The target is CB1 cannabinoid receptor-interacting protein 1.

Target sequence: MVDIPSLVKISVALKIQPNDGAVYFKVDGQRFGQNRTIKLLTGAKYKIEVALRPGTVQATTMGIGGVNVPLEEKSRDAQVASYTGIYDTEGVPHTKSGERQPIQVNMQFNDIGVFETVWQVKFYNYHKRDHCQWGNSFGSIEYECKPNETRSLMWINKETFH

Starting nanobody binder, numbered sequentially along its chain: DVQLVESGGGLVQAGGSLRLSCAASGFTFSIYSMYWGRQAPGKGREWVSGISFDGTYTAYAKSVKGRFTISRDNAKNTLYLQMNNLKPEDTALYYCARKDASSPTDFYWGQGTQVTVSS

All structures and binding effects here are model predictions, and experiments might show something different.

Q: What does p.Ala59His, in the binder's CDR2, do to the complex?

A: It is predicted to destabilize the complex, so the starting design remains the incumbent. Binder Ala59 rests against target Leu153, whereas with histidine the binder cannot be placed reliably. A likely reason is that the larger, more polar ring does not fit where a methyl group does.

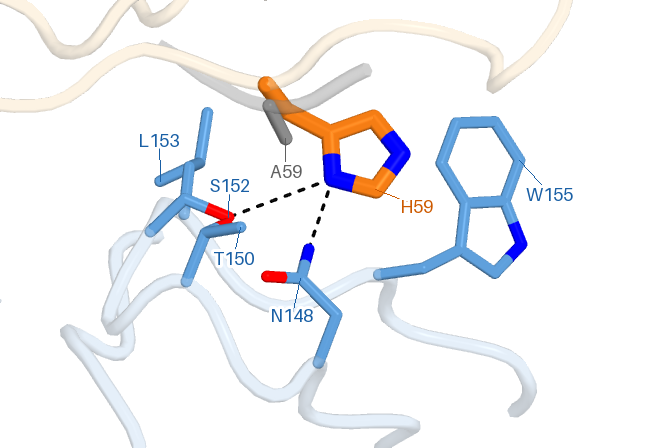
Binder p.Ala59His near target Ser152, Leu153 and Trp155, with the old side chain gray, the new one orange and target residues blue. These views use one predicted model apiece and draw its polar contacts as dashes; the text goes by what most predictions agree on, which may be fewer bonds.

Q: How does p.Tyr32Phe/p.Ser33Ala, in CDR1, fare?

A: Predicted affinity rises, and this design becomes the incumbent. Binder Phe32 keeps the tyrosine's contact with target Val118 and adds Pro102. Binder Ala33 meets target Glu116, whereas the serine lay against Leu153. Elsewhere, binder Thr105 leaves target Lys158. Each substitution removes a hydroxyl, which may suit close nonpolar packing, but their contributions cannot be separated.

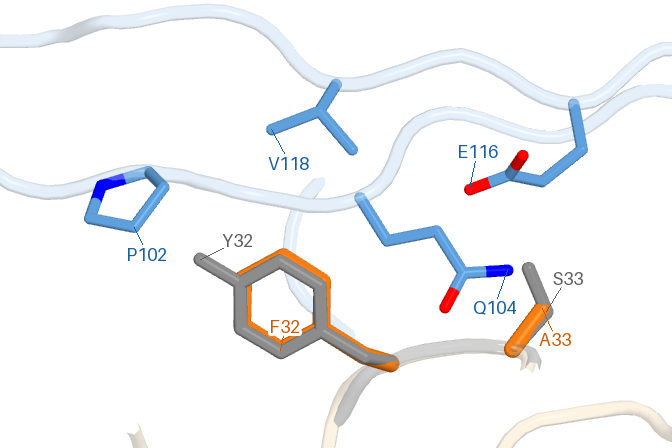
Binder p.Tyr32Phe/p.Ser33Ala near target Pro102, Glu116 and Val118, with the old binder overlaid on the new pose.

Q: What follows from p.Phe53Val/p.Phe107Leu?

A: Predicted affinity falls sharply. In the incumbent, binder Phe53 in CDR2 only grazes target Gln104, while binder Phe107 in CDR3 lies against target Trp155. With both rings replaced, no dependable binding arrangement emerges. The smaller aliphatic side chains may leave gaps, though either substitution could be responsible.

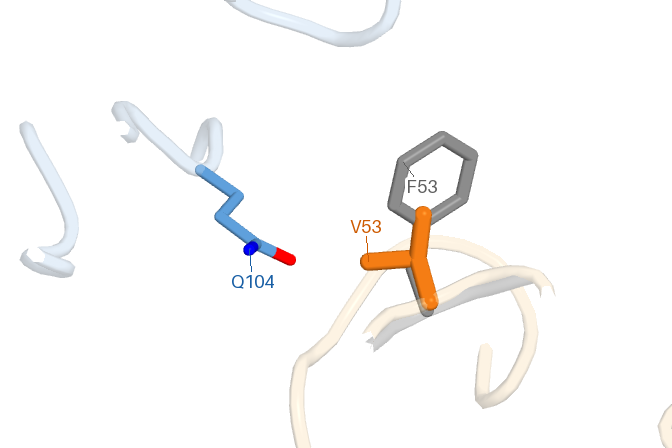
Binder p.Phe53Val beside target Gln104, overlaid on the earlier pose.

Q: What is the effect of p.Ile31Pro in CDR1?

A: It is predicted to stabilize the complex and is carried forward. Binder Ile31 merely brushes target Pro102 and Gln104, while the new proline settles against Pro102. Its compact ring may fit this nonpolar spot better, and its restricted backbone may help hold the loop in shape.

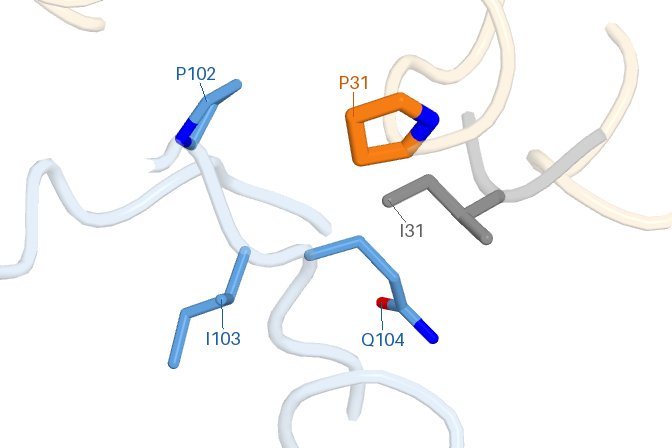
Binder p.Ile31Pro with target Pro102, Ile103 and Gln104.

Q: How does p.Asp106Ile, in CDR3, compare with the incumbent?

A: Predicted affinity falls, and the substitution is dropped. Binder Asp106 has no consistent partner, whereas isoleucine reaches target Ile156 through Glu159. The binder also shifts: its Thr28, Tyr35 and Phe53 gain contacts, but its Phe32, Ala33 and Trp47 lose target Pro102, Glu116 and Leu153, respectively. The new interactions apparently fail to repay the loss of the old ones.

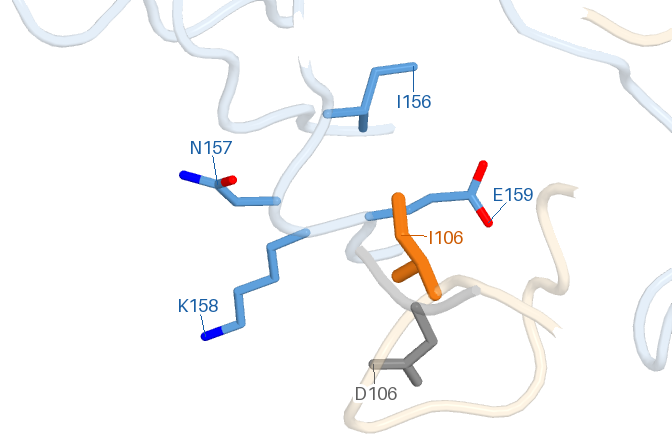
Binder p.Asp106Ile near target Ile156 through Glu159, with the old binder overlaid on the new pose.

Q: What happens with p.Tyr57Lys/p.Ala59Tyr/p.Pro104Ile?

A: The design is predicted to destabilize the complex greatly. In the incumbent, binder Tyr57 touches target Val114 and hydrogen-bonds to the Ser152 backbone, binder Ala59 meets target Leu153, and binder Pro104 lies against target Ile156 and Glu159. The variant has no trustworthy placement. Crowding at binder position 59 would fit the histidine result, but nothing isolates it here.

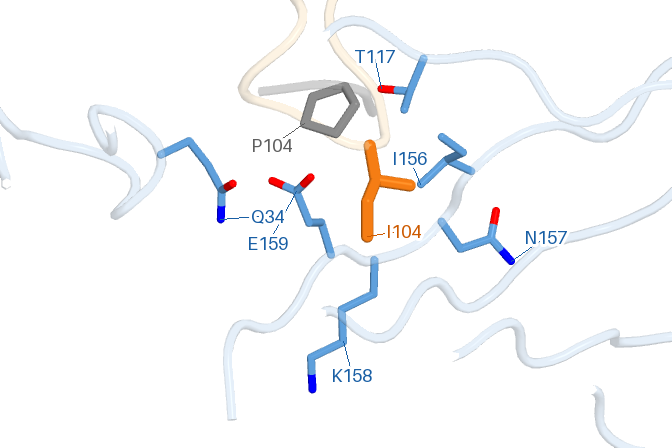
Binder p.Pro104Ile near target Ile156 and Glu159, overlaid on the earlier pose.

Q: Which way does p.Ser52Leu/p.Phe53Tyr/p.Thr105Val move predicted affinity?

A: Predicted affinity rises, and all three substitutions enter the incumbent. Binder Ser52 has no lasting contact, but leucine reaches target Val114 and Glu116, plausibly filling unused space. Binder Tyr53 keeps the phenylalanine's contact with target Gln104, though not with Gly66. In CDR3, binder Val105 retains the threonine's contacts with target Ile156 and Asn157 and adds Lys158. This design alone cannot apportion the gain.

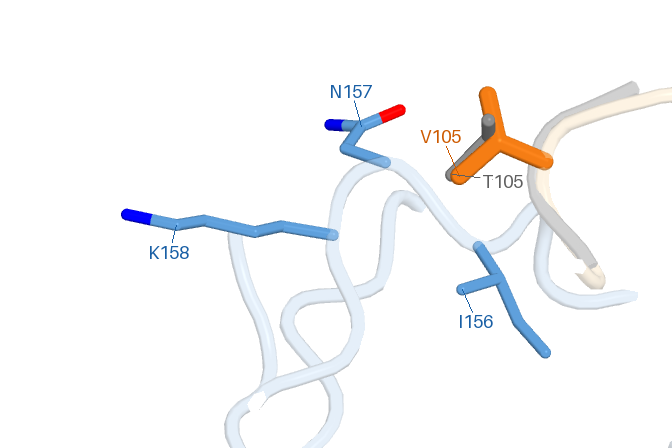
Binder p.Thr105Val with target Ile156, Asn157 and Lys158.

Q: What does p.Ala33Val/p.Tyr35Met/p.Lys99His do?

A: Predicted affinity falls steeply. All three original binder residues converge on target Glu116: Ala33 touches it, Tyr35 hydrogen-bonds to it, and Lys99 forms a salt bridge with it and a hydrogen bond to its backbone. The variant's position is uncertain. Methionine lacks the hydroxyl, and histidine is shorter than lysine and mostly neutral, so disruption of this network is a reasonable inference.

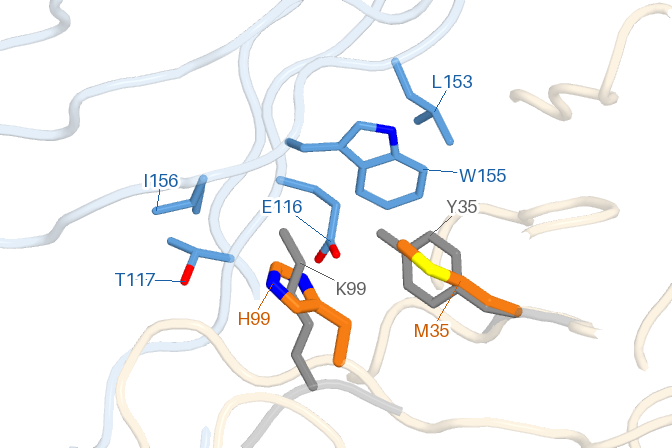
Binder p.Tyr35Met/p.Lys99His near target Glu116 and Trp155, overlaid on the earlier pose.

Q: What happens when p.Leu52Ser restores the starting residue at this CDR2 position?

A: The reversal is predicted to destabilize the complex severely. Binder Leu52 sits against target Val114 and Glu116, whereas serine only skims Glu116 and Leu153. The binder moves, and its Lys99 loses both packing and the salt bridge with target Glu116. This isolates leucine as important in the incumbent, perhaps because its bulk holds the binder where the charges can pair.

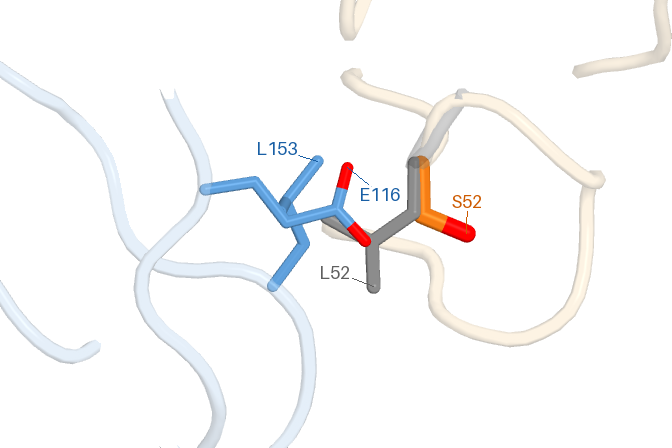
Binder p.Leu52Ser near target Glu116 and Leu153, with the old binder overlaid on the new pose.

Q: How does the complex respond to p.Tyr53Gln?

A: Predicted affinity falls by a wide margin. Binder Tyr53 leans on target Gln104, and with glutamine no convincing complex is modelled. A broad, rigid ring probably supplies a packing surface that a flexible amide cannot, which also fits the presence of phenylalanine here in earlier incumbents.

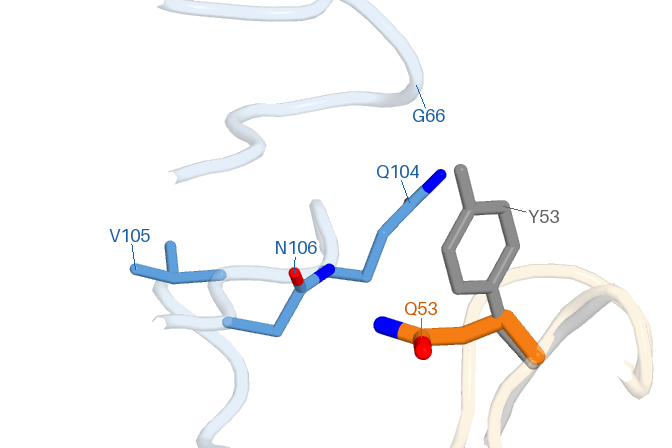
Binder p.Tyr53Gln near target Gly66, Gln104 and Asn106, overlaid on the earlier pose.

Q: What is the result of p.Ala59Asn/p.Pro104Tyr?

A: The pair is predicted to destabilize the complex strongly. Binder Ala59 nestles against target Ser152 and Leu153, and binder Pro104 against target Ile156 and Glu159. Both replacements are larger and may crowd these sites, but the variant cannot be positioned well enough to assign new contacts, and neither substitution can be singled out.

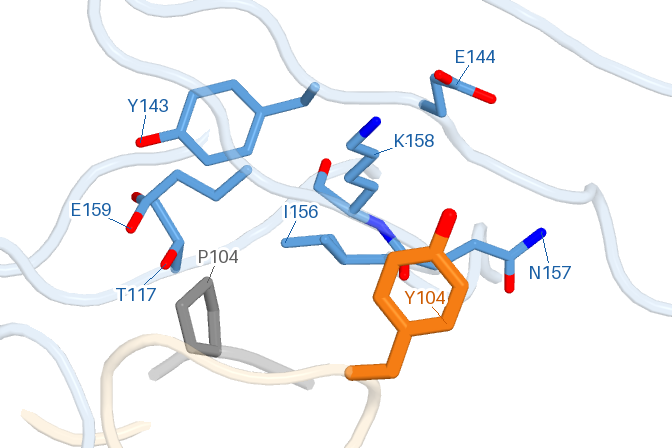
Binder p.Pro104Tyr near target Tyr143, Ile156 and Glu159, overlaid on the earlier pose.

Q: How does p.Tyr35Ile, in CDR1, fare?

A: There is a large fall in predicted affinity. Binder Tyr35 both hydrogen-bonds to target Glu116 and rests against Trp155, while the isoleucine design finds no reliable binding mode. Isoleucine is shorter and has neither ring nor hydroxyl, which suggests that being hydrophobic is not enough at this position.

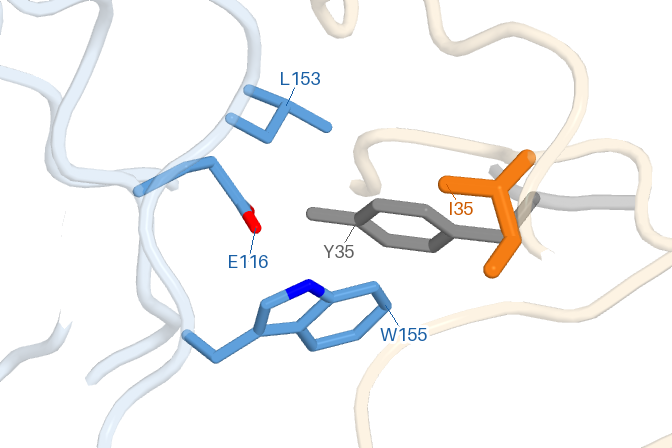
Binder p.Tyr35Ile with target Glu116, Leu153 and Trp155.

Q: What comes of p.Tyr53Asp/p.Tyr57Phe in CDR2?

A: Predicted affinity falls far below the incumbent's. Aspartate removes the binder ring that meets target Gln104. Phenylalanine preserves the ring of binder Tyr57, which touches target Val114 and Ser152, but has no hydroxyl to offer the Ser152 backbone. The variant's placement is unresolved. Given the glutamine result, binder position 53 could explain the loss alone, so the hydroxyl's value remains open.

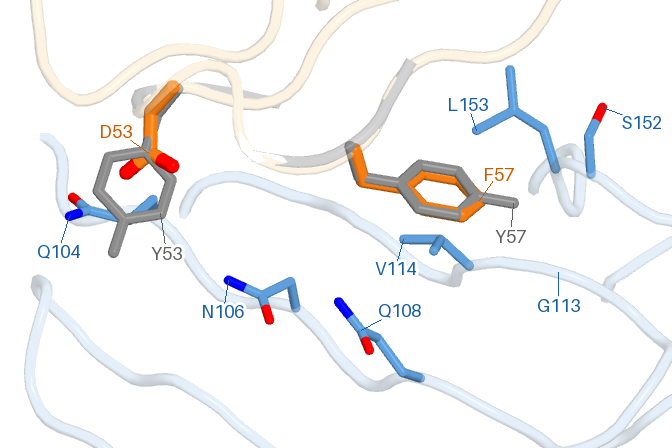
Binder p.Tyr53Asp/p.Tyr57Phe near target Gln104, Val114 and Ser152, overlaid on the earlier pose.

Q: What effect does p.Pro31Phe/p.Ala101Pro have?

A: It is predicted to destabilize the complex greatly. Binder Pro101 in CDR3 contacts target Pro102 and Val118, where alanine only grazes Val118. However, binder Phe31 trades the proline's contact with target Pro102 for a glancing one with Gln104. Binder Trp47 also loses target Leu153, and binder Tyr57 its hydrogen bond to target Ser152. A local gain seems outweighed by losses across the interface, for which either substitution could be responsible.

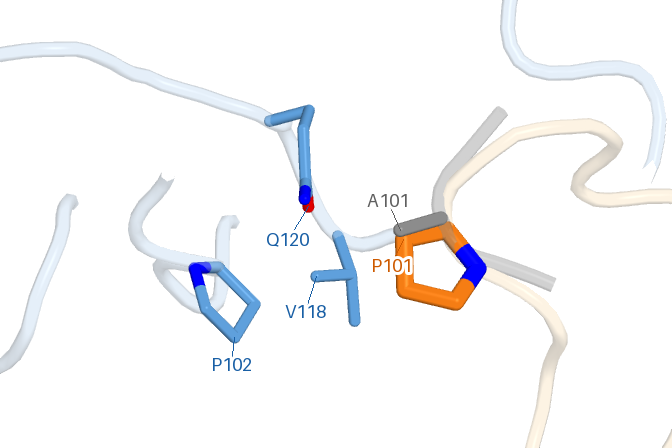
Binder p.Ala101Pro with target Pro102, Val118 and Gln120.

Q: How does p.Phe32Met/p.Leu52Pro compare with the incumbent?

A: Predicted affinity falls heavily. Binder Phe32 covers target Pro102 and Val118, and binder Leu52 covers target Val114 and Glu116, but the variant yields no credible arrangement. Methionine gives up a flat ring, while proline lacks leucine's reach and may distort CDR2. Either change could contribute.

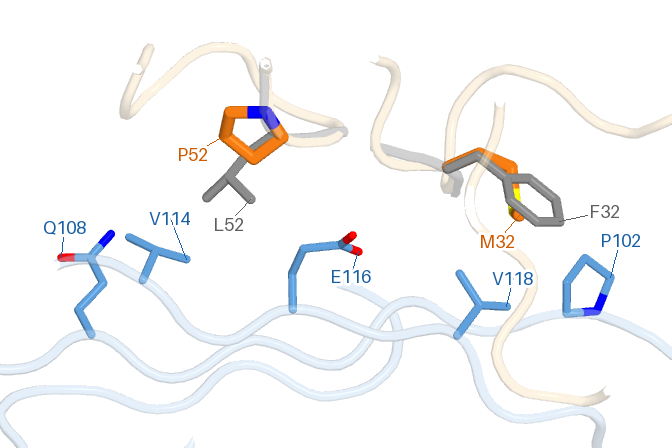
Binder p.Phe32Met/p.Leu52Pro near target Pro102, Val114, Glu116 and Val118, overlaid on the earlier pose.

Q: What does p.Pro104Lys, in CDR3, do to the complex?

A: It is predicted to destabilize the complex severely. Binder Lys104 keeps the proline's contacts with target Ile156 and Glu159, adding a salt bridge to Glu159 and a hydrogen bond to the Val118 backbone. Yet binder Trp47 and Ala59 both lose target Leu153, and binder Tyr57 loses its hydrogen bond to target Ser152. Compact, rigid proline may let both regions of the interface seat together, a benefit that a new charge pair does not replace.

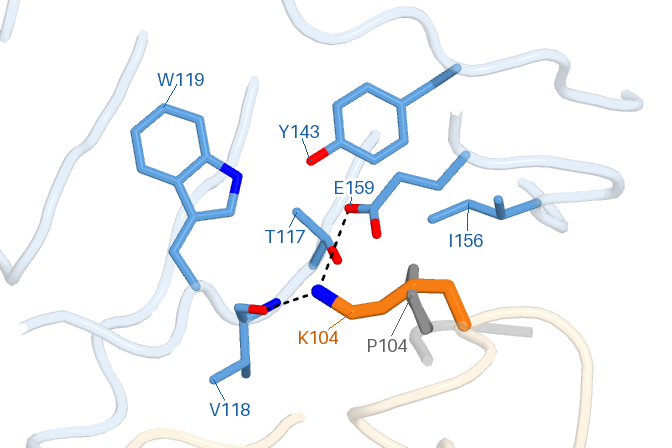
Binder p.Pro104Lys with target Val118, Ile156 and Glu159.

Q: What follows from p.Tyr57Arg/p.Ser102Thr/p.Val105Glu?

A: Predicted affinity falls sharply. In the incumbent, binder Tyr57 engages target Val114 and Ser152, binder Ser102 hydrogen-bonds to target Asn35, and binder Val105 lies along target Ile156 through Lys158. The variant cannot be located with any certainty. Putting charges at two packing sites may be costly because charged groups resist losing water, although the individual effects are unknown.

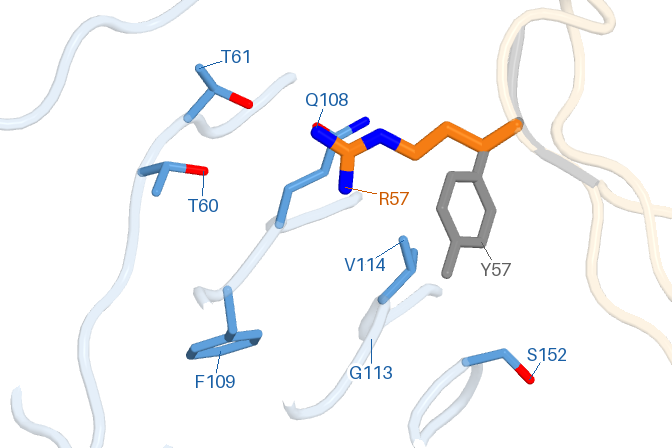
Binder p.Tyr57Arg near target Gln108, Val114 and Ser152, overlaid on the earlier pose.

Q: What happens with p.Phe32Tyr/p.Ala59Phe/p.Lys99Tyr?

A: The combination is predicted to destabilize the complex strongly, and the incumbent stays. The binder regains a hydroxyl at position 32, near target Pro102 and Val118, and acquires a ring at position 59, near target Ser152 and Leu153. It also loses the lysine that pairs with target Glu116. No reliable placement results. Crowding and the missing charge both fit earlier designs, but neither is isolated here.

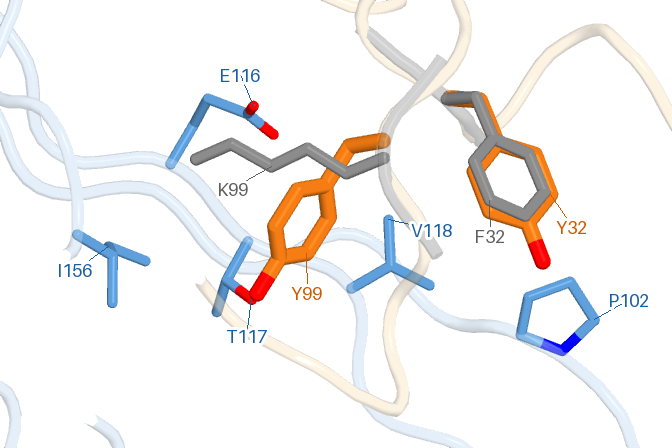
Binder p.Phe32Tyr/p.Lys99Tyr near target Pro102, Glu116 and Val118, overlaid on the earlier pose.

The best design overall is p.Ile31Pro/p.Tyr32Phe/p.Ser33Ala/p.Ser52Leu/p.Phe53Tyr/p.Thr105Val. Its predicted affinity is far above that of the starting nanobody, and its interface is modelled with confidence.

Final sequence: DVQLVESGGGLVQAGGSLRLSCAASGFTFSPFAMYWGRQAPGKGREWVSGILYDGTYTAYAKSVKGRFTISRDNAKNTLYLQMNNLKPEDTALYYCARKDASSPVDFYWGQGTQVTVSS

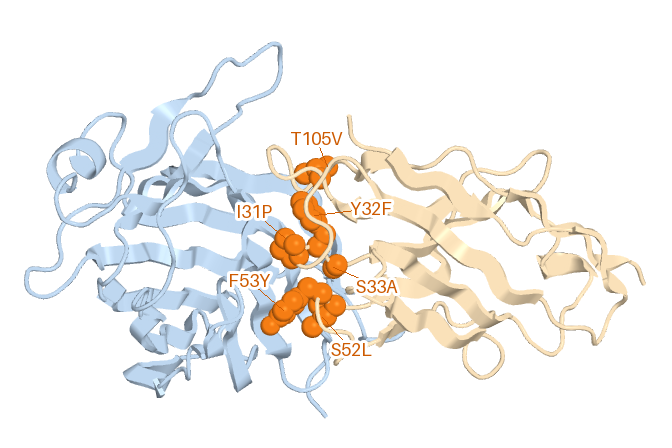
The whole final complex, with the target pale blue, the binder pale orange and side chains that differ from the start as orange spheres.

The predictions favor a binder that surrounds target Glu116 with both polar partners and close packing. On the binder, that means Tyr35 for a hydrogen bond, Lys99 for a salt bridge, and small Ala33 and bulky, nonpolar Leu52 alongside. An aromatic ring at binder position 53 is favored against target Gln104. Single substitutions support Tyr35, Leu52 and Tyr53 directly, while the case for Ala33 and Lys99 rests on contacts and combined changes.

Around this center, the favored side chains are mostly compact or aromatic. Binder Pro31 and Phe32 cover the nonpolar patch at target Pro102 and Val118, and binder Pro104 and Val105 follow the target strand from Ile156 to Glu159. Binder Trp47, Tyr57, Ala59 and Phe107 together engage target Ser152, Leu153 and Trp155. Further hydrogen bonds join binder Ser102 to target Asn35, and the backbone of binder Tyr60 to target Thr150.

The predictions disfavor enlarging binder Ala59, removing the rings at binder positions 35 and 53, and replacing binder Leu52, Lys99 or Pro104, though many of these changes appear only in combination. They also disfavor new contacts, even a salt bridge, that come at the expense of the binder's existing hold around target Leu153.